A nanobody against a bAvd family protein

The binder covers a mostly helical surface of its target, a diversity-generating retroelement protein of the bAvd family from the FCB group. Two stretches that lie far apart in sequence form this surface, which mixes hydrophobic side chains with polar and charged ones.

Target sequence: MRDFKTLDIWKRGISLSKMIYVLSREFPAEEKFGLQSQIRRAATSIPINIAEGCGRDSLKDFAHFIHIAEGSASELECELIIAVELGFITDYQATPLIEEISQIRKMMNSYKIKIQDTLSLKKKKSFEQDS

Starting nanobody: EVQLVESGGGLVQPGGSLRLSCAASGRIGDILSSGWYRQAPGKGRELVAGILLDGRTTGYADSVKGRFTISRDNAKNTLYLQMNSLRPEDTAVYYCAFNIRRRGSSGSGRYDYWGQGTLVTVSS

The two are predicted to dock like this:
């Protein structure tokens, strides 16, 4: 099992979540159970799914949870765009967050590719032994 | 009350550099985010760059990525824009903005303050 606290994708996911909580406090009160709740859930799902994957024994499960975290990053970006369009936040507030989401997504994808390469090598070794 | 004063604008040749400053004074409170906008003659105001309260999370308009760098000195409450490789299309009045949380407000905690602007002209 991996220690998620050592991963840059997890550390940056935590920082992103903190910023989303700070920013979304400015949302109108009627959004407490609307977009405010949704954006906070999407943000925290990134580090939560990374941590879940680290607790799994298989590399296949690890890659699966990183994939789920990538989906949450895409949802978060969409919710930030919606928040700008609705006037809840400004574009100068959203743009740094969208850039950070993009960087975290790139890092998660790189991590996933490394896992897939490792799995391909294990499959090749298993096939060579059986034949 | 918060007052923002931009400085550092001027005339520069294409390919040149300028550094804009925006000094915040008054009851600054909790600065949540800061940014630079620009407005060219006859055009609408457009985003240039933003920086969040951690002073490290930044974002840029596509037209300035790689050429401009936003930064903030929290001790001086001063926002900066380093502009390199300037082009004629960067000619505009540049405005800084601060988003500040106000305590005890009955509405949203978001308040935007704007500077008066500083002119940047990029011309031969």

Residues are numbered sequentially along each chain, with no antibody numbering scheme. All structures and binding outcomes here are computed rather than measured.

At the start, the nanobody uses both its loops and its framework. Binder Y37, L47, A97, N99 and D112 gather around target Y92, while binder L52 and T57 lie against target M19 and P96. Binder K65 forms a salt bridge with target E99. Each design below makes one or two replacements in the best binder so far and is compared with it.

1. Computed for G59->D: weaker binding to the target. This CDR2 glycine only grazes target T95, P96 and E99, and with aspartate there the model finds no reliable docking arrangement. A carboxylate beside target E99 may be repelled, or there may be too little room for it. The starting design stays.

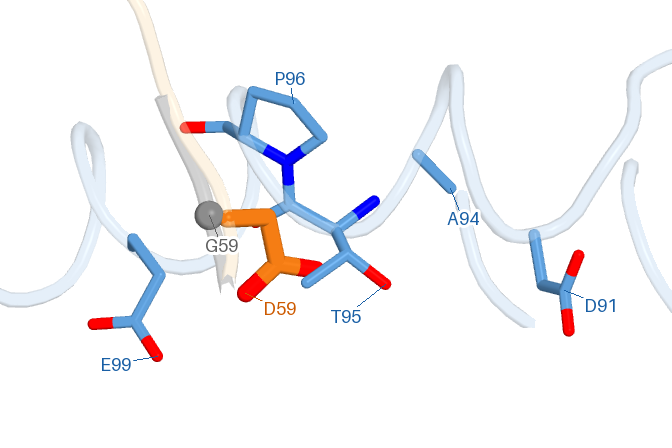
G59->D laid onto the earlier pose near target T95, P96 and E99, with the old side chain gray, the new one orange and target residues blue. Only one of the repeated predictions is pictured each time, with dashes for its possible hydrogen bonds; the text follows the consensus of the predictions, so the two can differ.

2. Predicted affinity for the S33->F variant goes down. The CDR1 serine rests against target Y92 and hydrogen-bonds to Q93, whereas the phenylalanine variant cannot be placed with confidence. The ring is probably too large for a spot so close to those two side chains. Serine is retained.

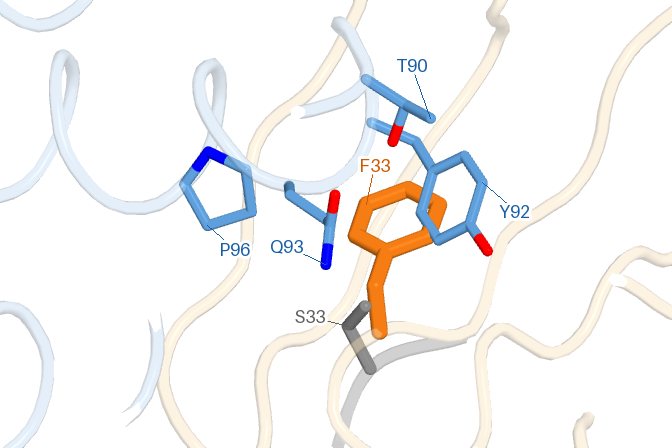
S33->F superimposed on the earlier pose, with target Y92, Q93 and P96.

3. L53->F against the best design so far: predicted to be much stronger. In CDR2, leucine hardly reaches target V22, but phenylalanine packs against both V22 and M19. The broad ring likely covers hydrophobic surface that leucine leaves exposed. Elsewhere, binder R110 gains a hydrogen bond to target Q93. F53 is carried forward.

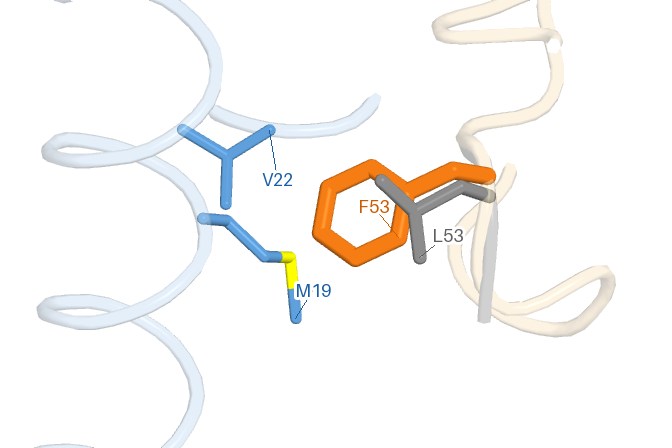
L53->F beside target M19 and V22.

4. Computed for T58->S: essentially unaltered binding. Both side chains make only glancing contact with target P96 and E99. The threonine methyl group seems to contribute little at this CDR2 position, and the F53 design remains the best so far.

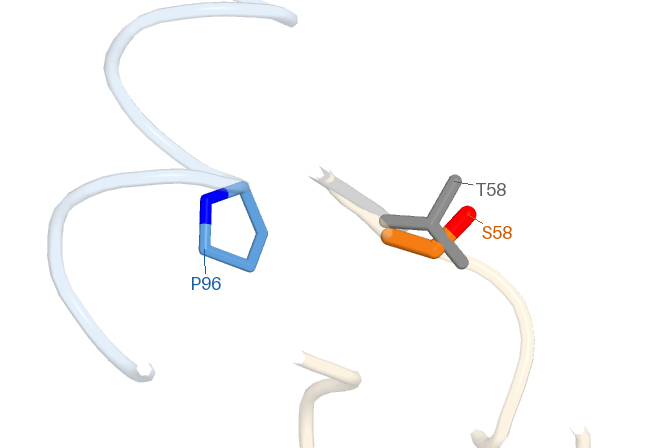
T58->S next to target P96.

5. Predicted affinity for the G35->N variant drops sharply. The CDR1 glycine just brushes target Y92, and asparagine leaves the complex without a dependable pose. Light contact need not mean spare room: the absence of a side chain may be what lets the tyrosine settle against the binder. Glycine stays.

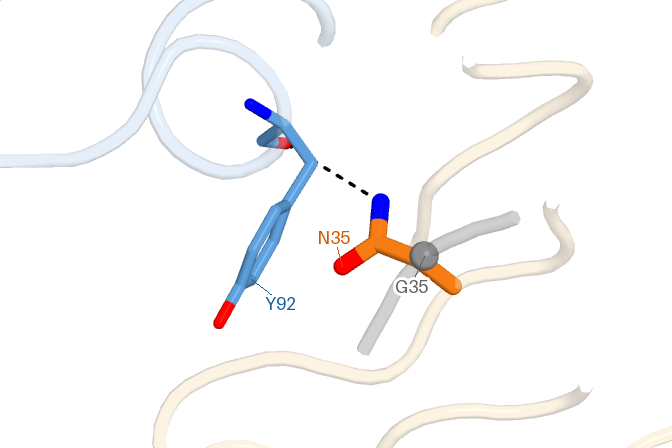
G35->N beside target Y92.

6. L32->A, compared with the best design so far, is predicted to be much weaker. In the current model this CDR1 leucine lightly touches target V22, L23 and Q93, while alanine makes no lasting contact. Binder S33 also loses its packing on target Q93, and binder R110 its hydrogen bond to that residue. A side chain this short may leave the neighboring contacts unsupported, so leucine is kept.

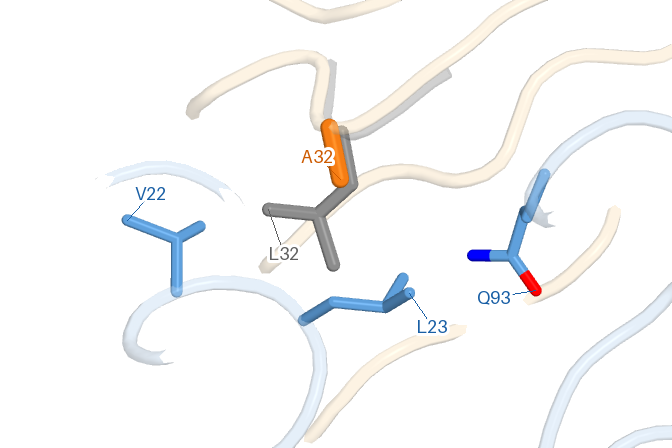
L32->A with target V22, L23 and Q93.

7. Computed for G55->N together with R110->A: tighter binding. Position 55 in CDR2 has no persistent target contact as either residue. In CDR3, R110 packs on target E26 and hydrogen-bonds to Q93 and the backbone of F88, and alanine keeps only the packing. The contacts do not explain the gain, and neither replacement can be credited alone. Both are carried forward.

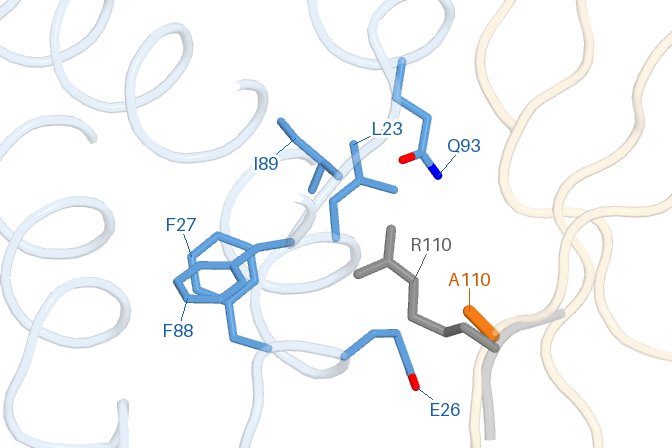
R110->A with target E26, F88 and Q93.

8. Predicted affinity for the variant with G50->M and S108->Y falls steeply. G50 in CDR2 skims target Y92 and P96, and S108 in CDR3 skims E26. With both enlarged, no convincing complex emerges. Methionine could crowd the area around target Y92, but the tyrosine at 108 could also be responsible. Neither is adopted.

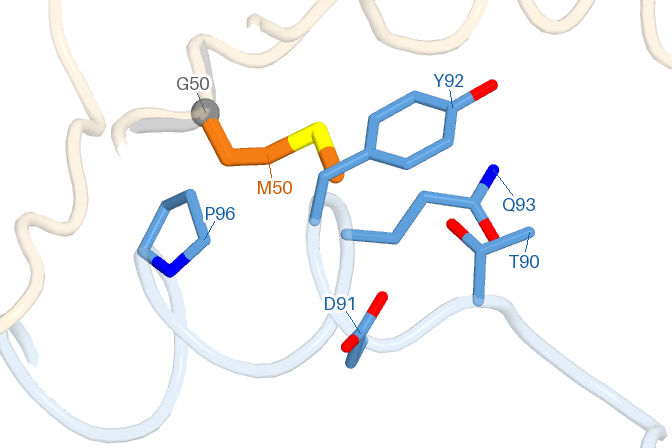
G50->M laid onto the earlier pose, near target Y92 and P96.

9. S33->A versus the best design so far: stronger, by prediction. Alanine keeps the packing on target Y92 and Q93 while giving up the hydrogen bond to Q93, and binder R101 stops packing on target E26. Taken with the phenylalanine result, this suggests that the position suits a small side chain and that the hydroxyl may not repay the cost of its burial. A33 joins F53, N55 and A110.

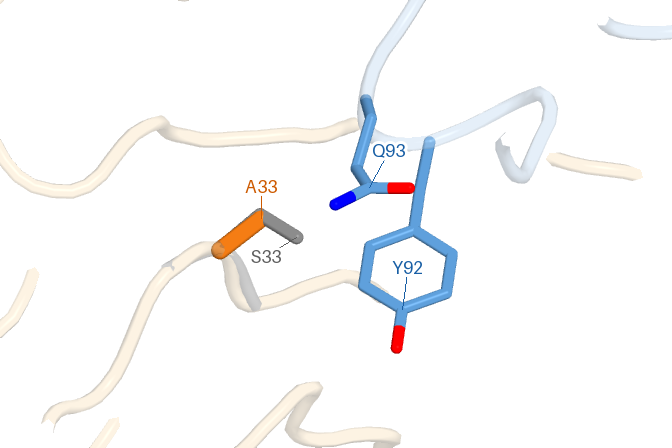
S33->A against target Y92 and Q93.

10. Computed for S108->G: about the same binding. Serine and glycine both have only a marginal contact with target E26, so this CDR3 side chain appears to add little. That does not tell us whether the tyrosine in design 8 is tolerated. Serine remains.

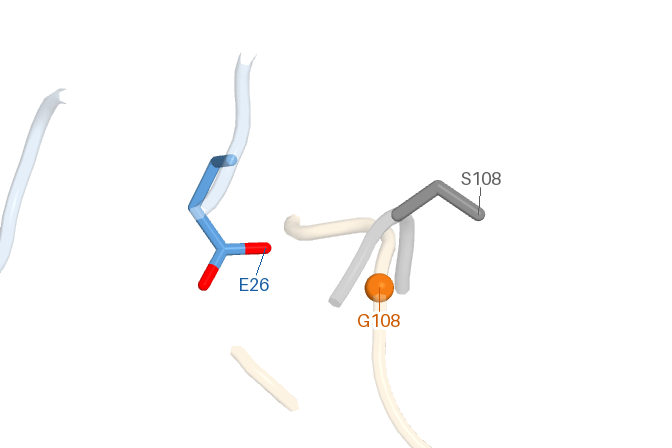
S108->G near target E26.

11. Predicted affinity for the T57->G variant goes down a long way. The CDR2 threonine packs on target M19 and P96, whereas glycine retains only a faint contact with P96. Binder L52 picks up target M19 but lets go of L23. The threonine probably fills a space that its neighbor cannot cover, and glycine may also loosen the loop. T57 is kept.

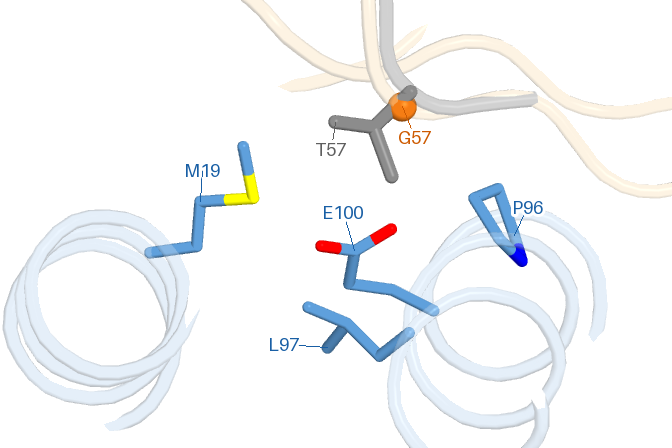
T57->G with target M19, P96 and L97.

12. L32->N is predicted to be roughly equivalent to the best design so far. Leucine now packs on target E26, while asparagine hydrogen-bonds to E26 and packs on L23. Binder L52 gains contact with target M19, but binder N99 loses its hydrogen bond to Q93, so the changes may cancel. Considering alanine too, reach seems to matter more here than hydrophobicity. Leucine stays.

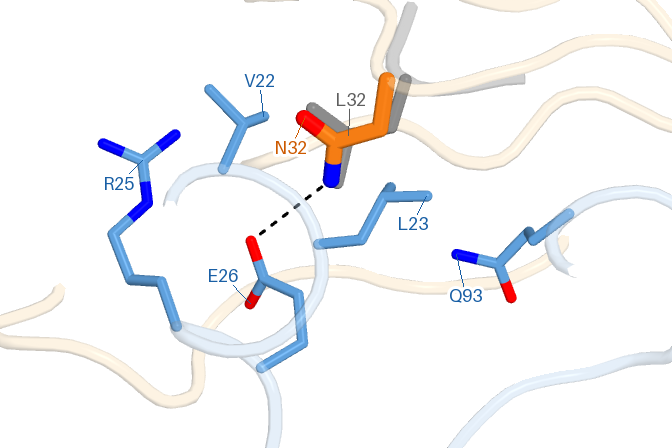
L32->N with target L23, E26 and Q93.

13. Computed for A110->Y: much weaker binding. Tyrosine packs on target E26 just as alanine does, but the surroundings suffer. Binder R101 loses a salt bridge to that glutamate, binder L32 loses its packing on it, and binder L52 comes off target L23. The rigid ring may displace these neighbors in a way that flexible arginine does not. Alanine is retained.

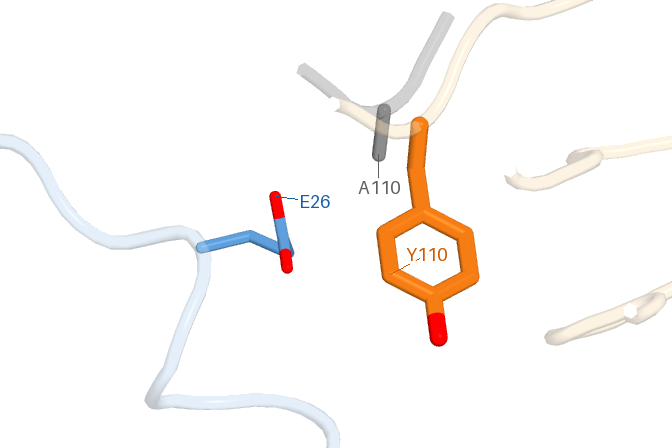
A110->Y beside target E26.

14. Predicted affinity for the variant with L32->V and G109->I goes down. Valine packs on target L23 in place of E26, and binder L52 gains target M19. In CDR3, isoleucine loses the slight contact that G109 has with target E26. Both replacements thus give up contact with the glutamate, which may explain the decline, although their shares cannot be separated. Neither is kept.

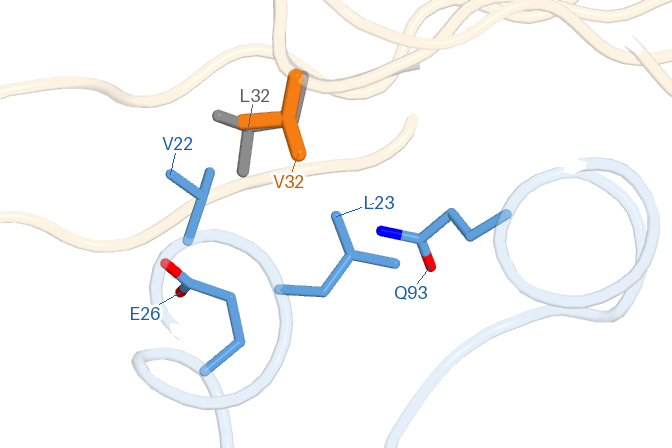
L32->V with target V22, L23 and E26.

15. T58->I with G107->H, set against the best design so far: about equal in predicted strength. Isoleucine grazes target P96 and E99, as threonine and serine do. In CDR3, histidine loses the glycine's fleeting contact with target R25 and E26. Both positions look peripheral, although offsetting effects are possible. The best design so far is unchanged.

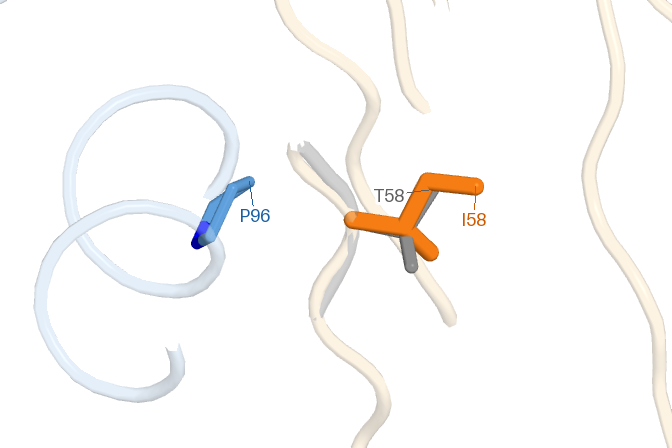
T58->I next to target P96.

16. Computed for G35->V: far weaker binding. The glycine's light touch on target Y92 gives way to a complex that cannot be modelled with confidence. Polar asparagine and nonpolar valine fare alike, which points to lack of room, or a backbone that needs glycine, more than to polarity. G35 stays.

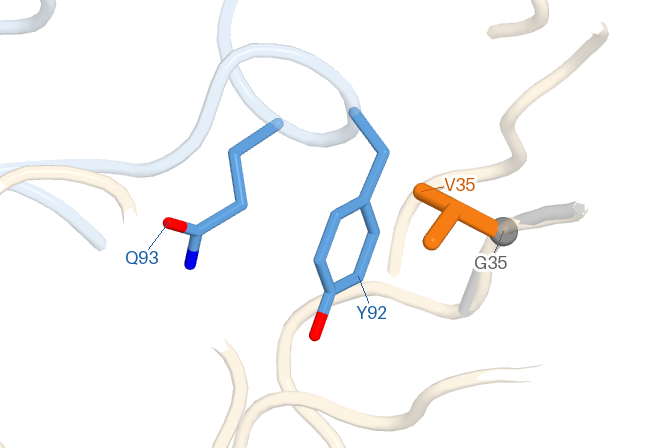
G35->V superimposed on the earlier pose, with target Y92 and Q93.

17. Predicted affinity for the variant with G50->L and T58->W is much lower. Originally G50 lies just within reach of target Y92 and P96, and T58 of P96 and E99. The variant has no trustworthy pose. Both designs that enlarge position 50 behave this way, which suggests crowding there, but each also adds a large aromatic elsewhere. Neither replacement is taken up.

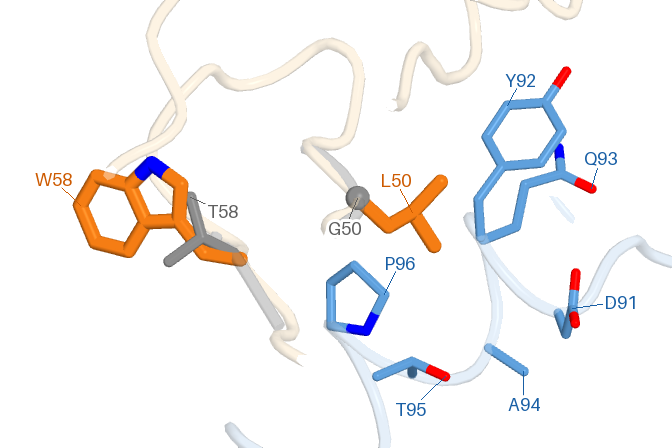
G50->L and T58->W laid onto the earlier pose, near target Y92, T95 and P96.

The best design overall is design 9, which carries S33->A, L53->F, G55->N and R110->A. It is predicted to bind much more strongly than the starting nanobody, and its interface is modelled with confidence.

Final nanobody: EVQLVESGGGLVQPGGSLRLSCAASGRIGDILASGWYRQAPGKGRELVAGILFDNRTTGYADSVKGRFTISRDNAKNTLYLQMNSLRPEDTAVYYCAFNIRRRGSSGSGAYDYWGQGTLVTVSS

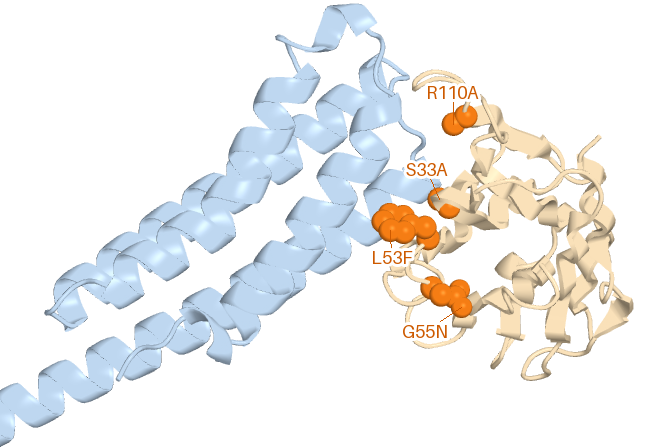
The whole final complex, with the target pale blue, the binder pale orange and the side chains that differ from the start as orange spheres.

The predictions favor a close fit around target Y92 and Q93. Binder Y37, L47 and A97 pack on the tyrosine, N99 and D112 hydrogen-bond to it, and Y37 also bonds to target D91. These residues are never varied, so their importance is inferred from contacts. Beside them, the models prefer alanine at binder 33, glycine at 35 and probably glycine at 50.

The target's hydrophobic patch of M19, V22, L23, P96 and L97 is where added bulk is predicted to pay off, with an aromatic ring at binder 53 alongside L52 and T57. At the edges, binder K65 and R101 supply positive partners for target E99 and E26. Binder 32 appears to need the reach of leucine or asparagine, and alanine serves at 110, where it comes paired with N55. Modest changes at binder 58, 107 and 108 make little predicted difference.

The predictions argue against phenylalanine at binder 33, tyrosine at 110, aspartate at 59, adding a side chain at 35, and trimming 32 to alanine or 57 to glycine.